The target was a DUF7693 domain-containing protein from an unclassified Pseudomonas: MTTIGSQAVSDASLSARDVYQLFKNVALGLIEVEPLTPQWSEVETGRVIVLLGDYRVTFCKDAGELDHCLSCESPDGQLADINDWPARGTDPLELLSVWERRQMLSALQAASKR

The starting design was a 67-residue minibinder: QKKKKKSLKQELKEMYKEMIESYEELLKELKEAKKNAKDGDEKELYEFAEKQDEKNLEKAEKLLKAV

Predicted complex (target, then binder):
């Protein structure tokens, strides 16, 4: 009988693989960025929350630059953050190519220009 | 007034070349990261990323040839 205690503990969090694939899909233009308030361009340093498709993602900016990913929440409520990354510290952003990071940053900036 | 017009073919070639170079650099970094991985979980993540990017590089190379 595990119905009450089975929040699917092993399935309750996003894997780094899931977040990595999400970021690649954004870089490839397959997933749209939707801005939230405050928008990407409105924050110089600090946390900015955006929607990548249906995923809620918190990035950390430093002096206008994309620094790292703090957390990601799926539409199903699964959550991953910097302490849950596989190997305890590998930021999914670091797994993107330079070109992919450039594409993703461009998409974030474009969503704010509206 | 001067207008710049880039052919679609030229734009696609430039994009695929940039993708290829970037994936080649990433694959080099992933091989180094695998050597320095602290545990098996890190190594498996780097191997997974490496396999994905080998496929992405191969696709980008095919697309470049098709232009």
């Amino acid at each position: 009988m595990t119905t009450i205690g089975s929040q699917a503990v092993s399935d309750a969090s996003l894997s780094a693989r899931d977040v990595y694939q999400l970021f690649k899909n954004v870089a490839l233009g397959l997933i749209e960025v939707e801005p939230l308030t405050p928008q990407w361009s409105e924050v110089e340093t600090g946390r900015v929350i955006v929607l990548l498709g249906d995923y809620r993602v918190t990035f950390c900016k430093d002096a206008g630059e994309l620094d790292h990913c703090l957390s990601c929440e799926s539409p199903d409520g699964q959550l991953a953050d910097i302490n849950d990354w596989p190997a305890r510290g590998t930021d999914p952003l670091e797994l993107l190519s330079v070109w992919e990071r450039r594409q993703m940053l461009s998409a974030l900036q474009a969503a704010s220009k509206r | 007034q001067k207008k710049k017009k880039k052919s679609l073919k030229q734009e696609l070639k430039e994009m695929y070349k940039e993708m290829i170079e970037s994936y080649e650099e990433l694959l080099k970094e992933l091989k180094e990261a695998k050597k320095n991985a602290k545990d098996g979980d890190e190594k498996e993540l780097y191997e997974f990323a490496e396999k994905q990017d080998e496929k992405n590089l191969e696709k980008a190379e095919k697309l470049l040839k098709a232009v």

The site spanned two parts of the target. One was a helical face bearing A16, R17, Y20, Q21 and K24. The other ran from loop residues P86, A87 and T90 into E94 through R102, where hydrophobic L95, L96, V98 and W99 sat among polar and charged neighbors. Every structure, and every call on whether a mutation helped or hurt binding, was computed rather than measured. Each mutant was built on and compared with the baseline, meaning the best design so far.

The first mutant, Y23->V, shrank an aromatic residue in the binder's helix 1. The starting design could not be placed reliably on the target, so none of its residues had assignable contacts. When the valine went in, predicted binding declined. Its placement was uncertain too, though valine's poor fit in helices may have contributed.

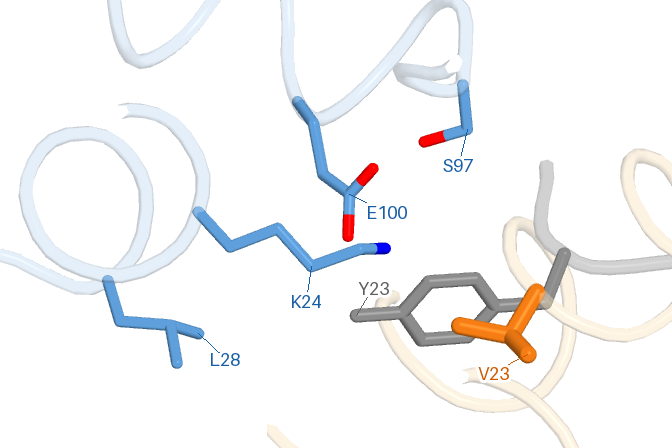
Binder Y23->V, with the old side chain in gray, the new one in orange, and target K24, L28, S97 and E100 in blue. These views use one predicted model apiece and draw its polar contacts as dashes; some don't hold up in repeat predictions, and the text doesn't count them.

E42->R/L45->K replaced an acid and a hydrophobic residue in helix 2 with positive charges. The model estimated that this diminished binding. No dependable complex emerged to show which mutation was responsible.

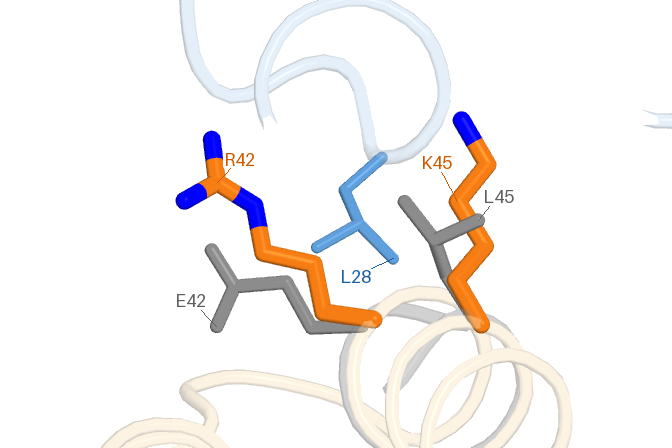
Binder E42->R/L45->K with target L28, the old binder overlaid on the new pose.

E18->L/E42->R paired the same arginine with a leucine in helix 1, removing two acids. The modeling suggested looser binding than the baseline's. The docking stayed ambiguous, leaving the cause open.

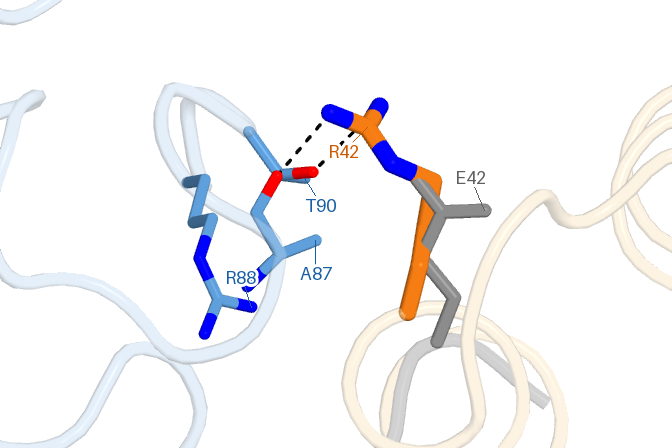
Binder E42->R with target A87, R88 and T90.

Y23->D/E42->H put an acid in place of the helix 1 tyrosine and a histidine in helix 2. This mutant's hold on the target was predicted to be weaker. There were no trustworthy contacts to inspect, but aspartate, like valine, gave up the ring and might have destabilized the helix.

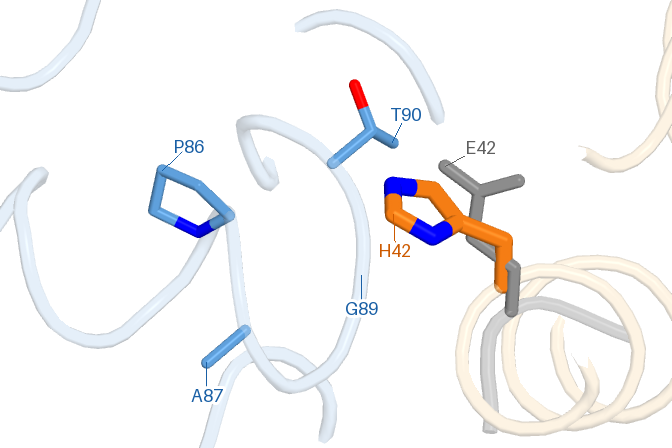
Binder E42->H with target P86, A87, G89 and T90.

F48->N exchanged a helix 2 aromatic ring for a small amide. With it, the binder was expected to bind less tightly. It found no settled position, so lost hydrophobic surface was only a guess at the cause.

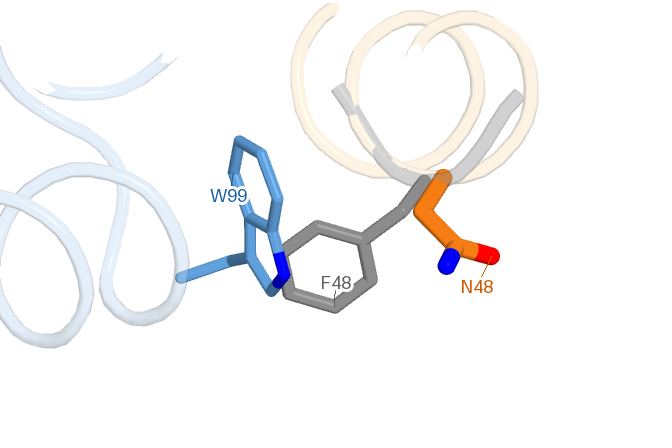
Binder F48->N with target W99, the old binder overlaid on the new pose.

M19->F/A49->M added hydrophobic bulk to both helices. Once these were introduced, computed binding fell. The larger side chains may have crowded the fold, but there was no credible interface to explain the result.

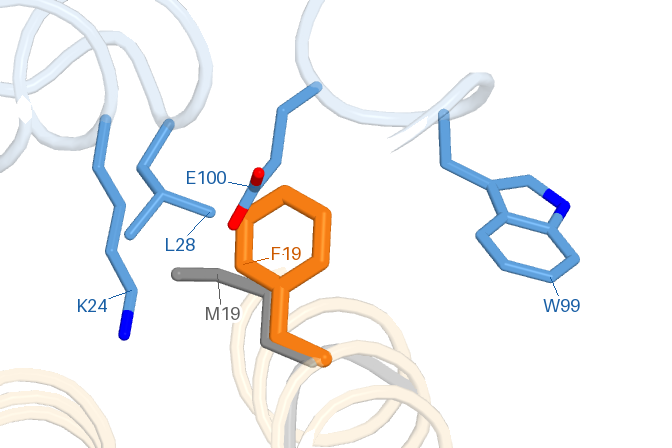
Binder M19->F with target K24, L28, W99 and E100, the old binder superposed on the new pose.

E42->K/D53->E reversed one helix 2 charge and lengthened another acid. By the model's estimate, binding dropped, and the orientation remained unresolved. Every mutant with a basic residue at binder position 42 had now lost, though always alongside another mutation.

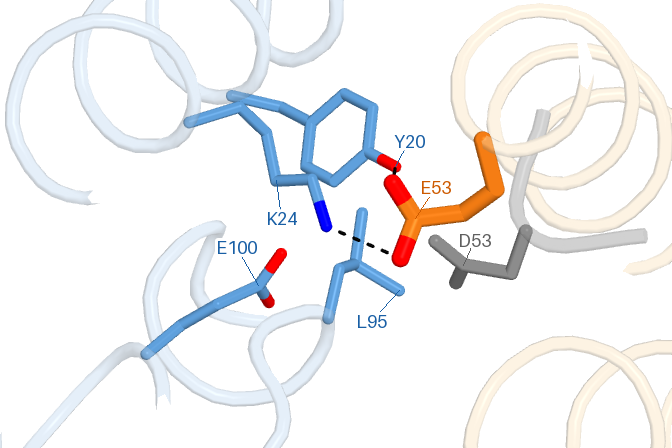
Binder D53->E with target Y20, K24, L95 and E100.

F48->G removed the helix 2 phenylalanine's side chain altogether. The calculation pointed to looser binding, again without a clear binding mode. As with asparagine, losing the ring may have mattered, and glycine also tends to weaken helices.

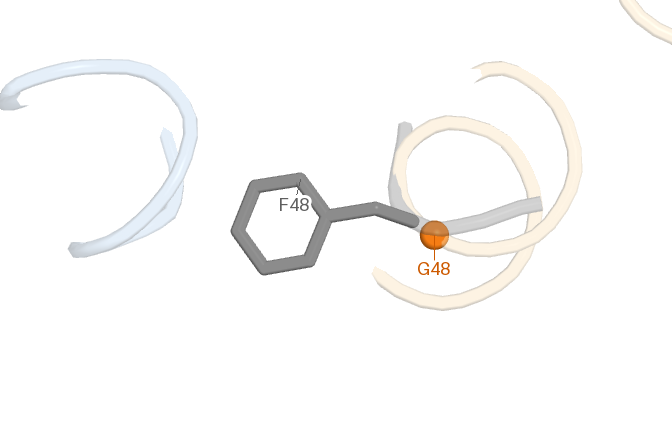
Binder F48->G, the old binder overlaid on the new pose, with no target residue near enough to draw.

D53->E was then tried alone, keeping the charge and adding one methylene. The predicted interaction was weaker than the baseline's. No contacts could be trusted, but a longer acid was apparently unhelpful even without the lysine.

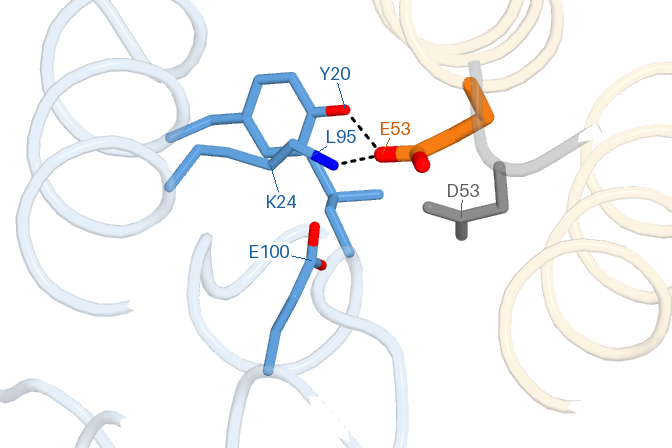
Binder D53->E beside target Y20, K24, L95 and E100.

S22->I/L26->I placed isoleucines on successive turns of helix 1. With these, the binder appeared in the model to hold less tightly. Its position was still undefined, though two beta-branched residues could have strained the helix. The starting design remained the baseline.

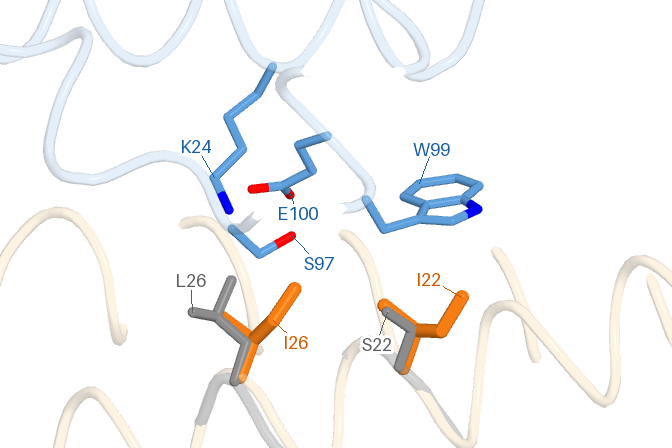
Binder S22->I/L26->I with target K24, S97, W99 and E100, the old binder superposed on the new pose.

F48->Y/Q52->E added a hydroxyl to the helix 2 ring and turned an amide one turn away into an acid. When the pair went in, predicted binding improved, and this became the baseline. The binder now had a well-defined pose. Its Y48 lay against target R17 and Y20, its E52 also rested on Y20, and both hydrogen-bonded to target Q21. The tyrosine probably combined aromatic packing with a directional bond, while the acid suited a target helix carrying R17 and K24. Neither mutation was tested alone, so the credit belonged to the pair.

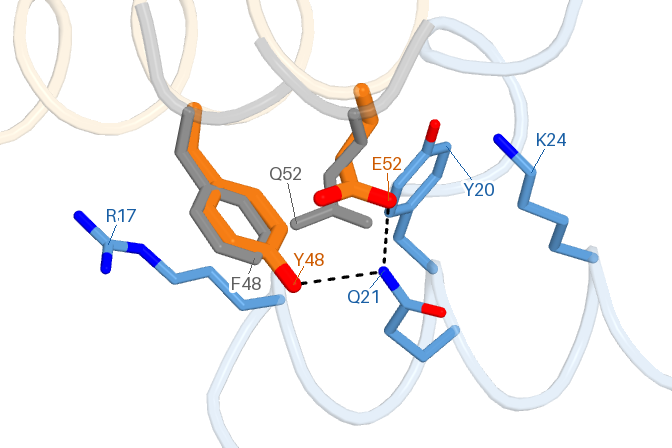
Binder F48->Y/Q52->E with target R17, Y20, Q21 and K24.

M15->L changed a helix 1 methionine that only grazed target W99. The model estimated that it reduced binding. Yet the leucine packed against W99, and binder A49 gained contact with target Y20. The contacts did not explain the loss, a useful warning against equating more packing with a better design.

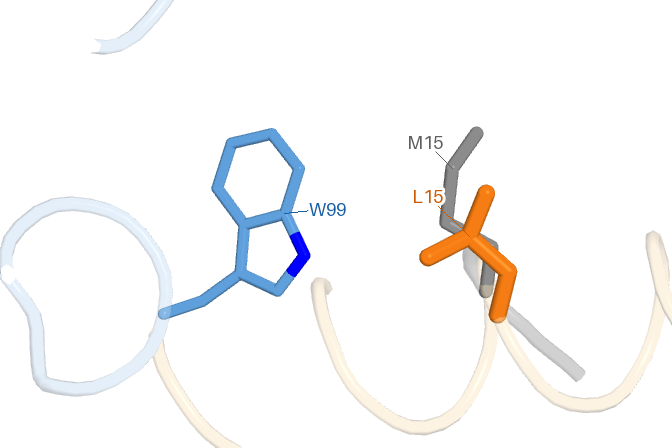
Binder M15->L with target W99.

D53->N neutralized a helix 2 aspartate that had no consistent partner on the target. The modeled complex suggested much tighter binding, and the mutation joined the baseline. Binder N53 hydrogen-bonded to the backbone of target L95, and nearby binder N56 gained a hydrogen bond to target Y20. Asparagine is about the size of aspartate but can donate a hydrogen bond to a backbone carbonyl, and it is cheaper to bury. That likely explained why it helped where glutamate, tried on the starting design, had not.

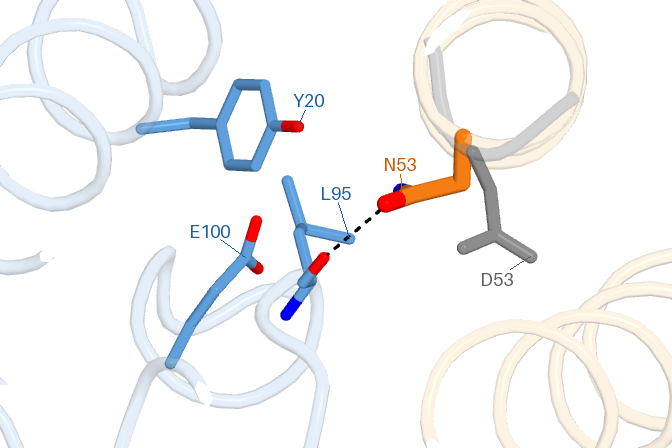
Binder D53->N with target Y20, L95 and E100.

S22->A/E42->A trimmed a residue in each helix. Binder S22 had touched target W99 and hydrogen-bonded to its backbone, while binder E42 had leaned on target T90. The mutant's computed binding was stronger, and both alanines were carried forward. Binder A22 kept the W99 packing without the hydrogen bond, A42 just brushed target P86 and A87, and binder L45 picked up contact with P86. Alanine may have stabilized the helices or allowed a closer fit, but the two contributions could not be separated.

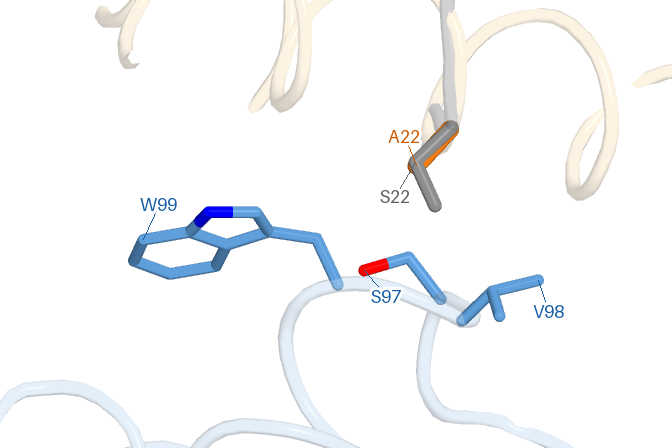
Binder S22->A with target S97, V98 and W99.

A22->H/N53->S altered both the alanine against target W99 and the asparagine bonded to the target L95 backbone. With these, the binder was predicted to bind far less tightly, and it lost its defined pose. Histidine might have been too large beside W99, serine too short to reach L95, or both.

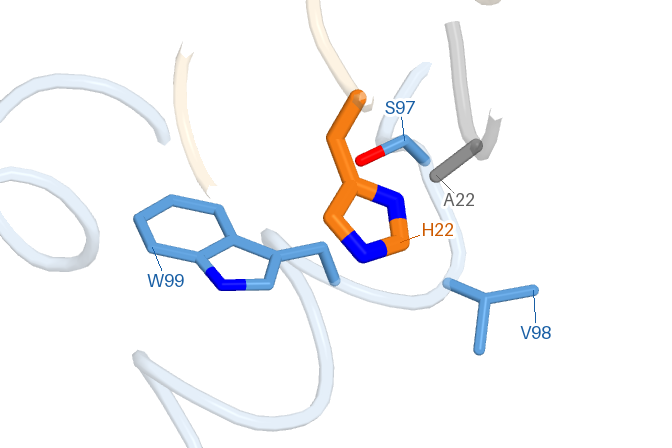
Binder A22->H with target S97, V98 and W99.

K2->N/L26->Q changed a loop lysine near the N-terminus, which made no lasting target contact, and a helix 1 leucine lying across target L95, L96 and S97. On introducing them, modeled binding declined. Binder Q26 hydrogen-bonded to the backbone of target E94, L95 and L96 and still packed against L96 and S97, while binder L45 reached target R17. However, binder N53 switched its hydrogen bond from target L95 to Y20, and binder N56 switched from target Y20 to E100. The glutamine plausibly competed with N53 for the backbone and displaced a better arrangement.

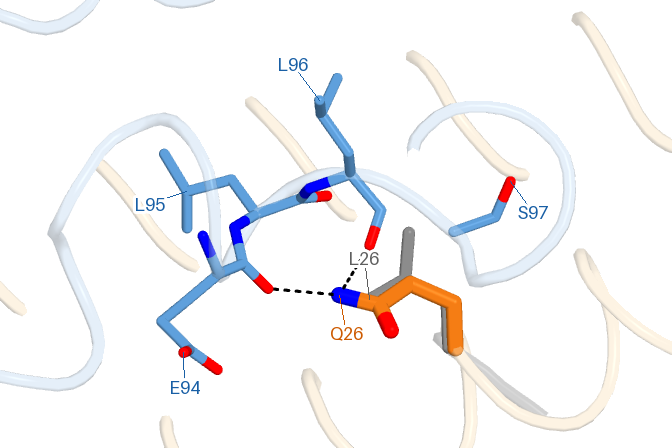
Binder L26->Q with target E94, L95, L96 and S97.

L26->Q/Y46->F replaced the same leucine and removed the hydroxyl from a helix 2 tyrosine that sat against target L95. The model estimated diminished binding. Binder Q26 bonded to the backbone of target E94 and L95, binder F46 touched target G89, T90 and L95, and binder L45 and A49 gained packing on target R17 and Y20, respectively. But binder N53 again lost its bond to L95, and N56 again left Y20 for target E100. Seeing this twice made the shared glutamine the likely culprit, although it was never tested alone.

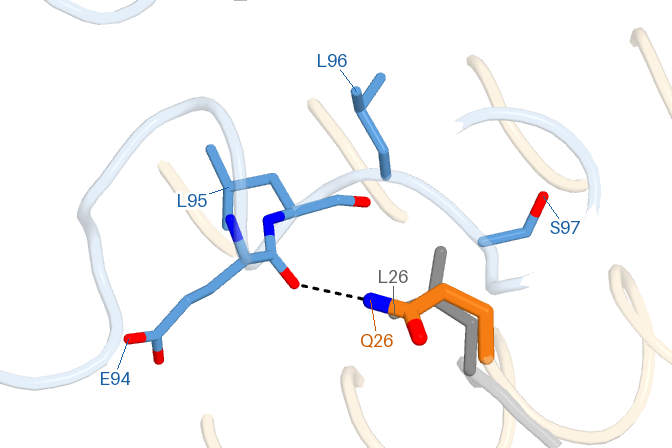
Binder L26->Q beside target E94, L95, L96 and S97.

A22->R/Y48->D put charges in place of the alanine on target W99 and the tyrosine engaging target R17, Y20 and Q21. The modeling suggested far looser binding, and the binder could no longer be placed with confidence. Arginine may have crowded W99, and aspartate probably could not replace the ring's packing, despite the nearby positive R17. Either could have been enough.

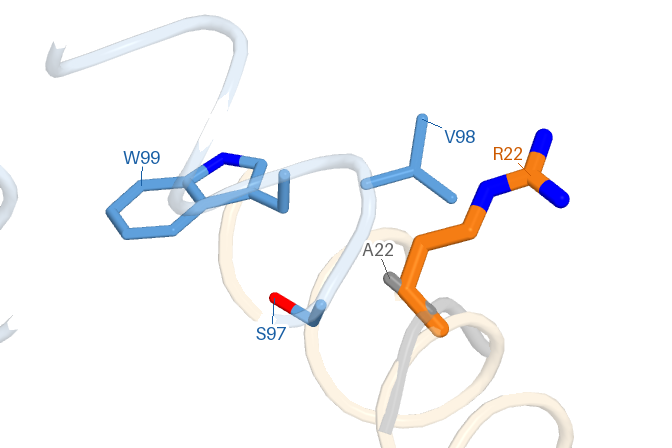
Binder A22->R with target S97, V98 and W99, the mutant overlaid on the earlier design's pose.

The best design therefore carried S22->A/E42->A/F48->Y/Q52->E/D53->N, with a confidently modeled interface and far better predicted binding than the start: QKKKKKSLKQELKEMYKEMIEAYEELLKELKEAKKNAKDGDAKELYEYAEKENEKNLEKAEKLLKAV

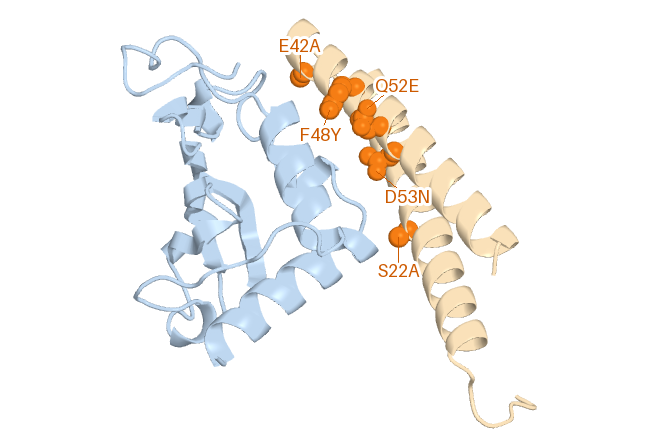
The whole final complex, with the target in pale blue, the binder in pale orange and the side chains that differ from the start as orange spheres.

On the binder's helix 2, the predictions favored tyrosine at 48 and glutamate at 52, both packing against target Y20 and hydrogen-bonding to Q21, with E52 also forming a salt bridge to target K24. The clearest single preference was a neutral asparagine at 53 for the target L95 backbone, accompanied by binder N56 bonding to target Y20. Binder L45, Y46 and A49 supplied packing around target L95, and alanine was accommodated at 42, beside the target loop.

On helix 1, they favored a small residue at 22 against target W99 and a hydrophobic leucine at 26 across target L95 to S97. In the final model, binder M15 and M19 also packed on W99, binder Y23 hydrogen-bonded to target E100, and binder E18 formed a salt bridge with target R102. The predictions argued against an acid at 53, leucine at 15 and losing the ring at 23 or 48. On the weaker evidence of paired mutations, they also disfavored bulk at 22, positive charge at 42 and glutamine at 26, whose new hydrogen bonds seemed to come at the expense of better ones.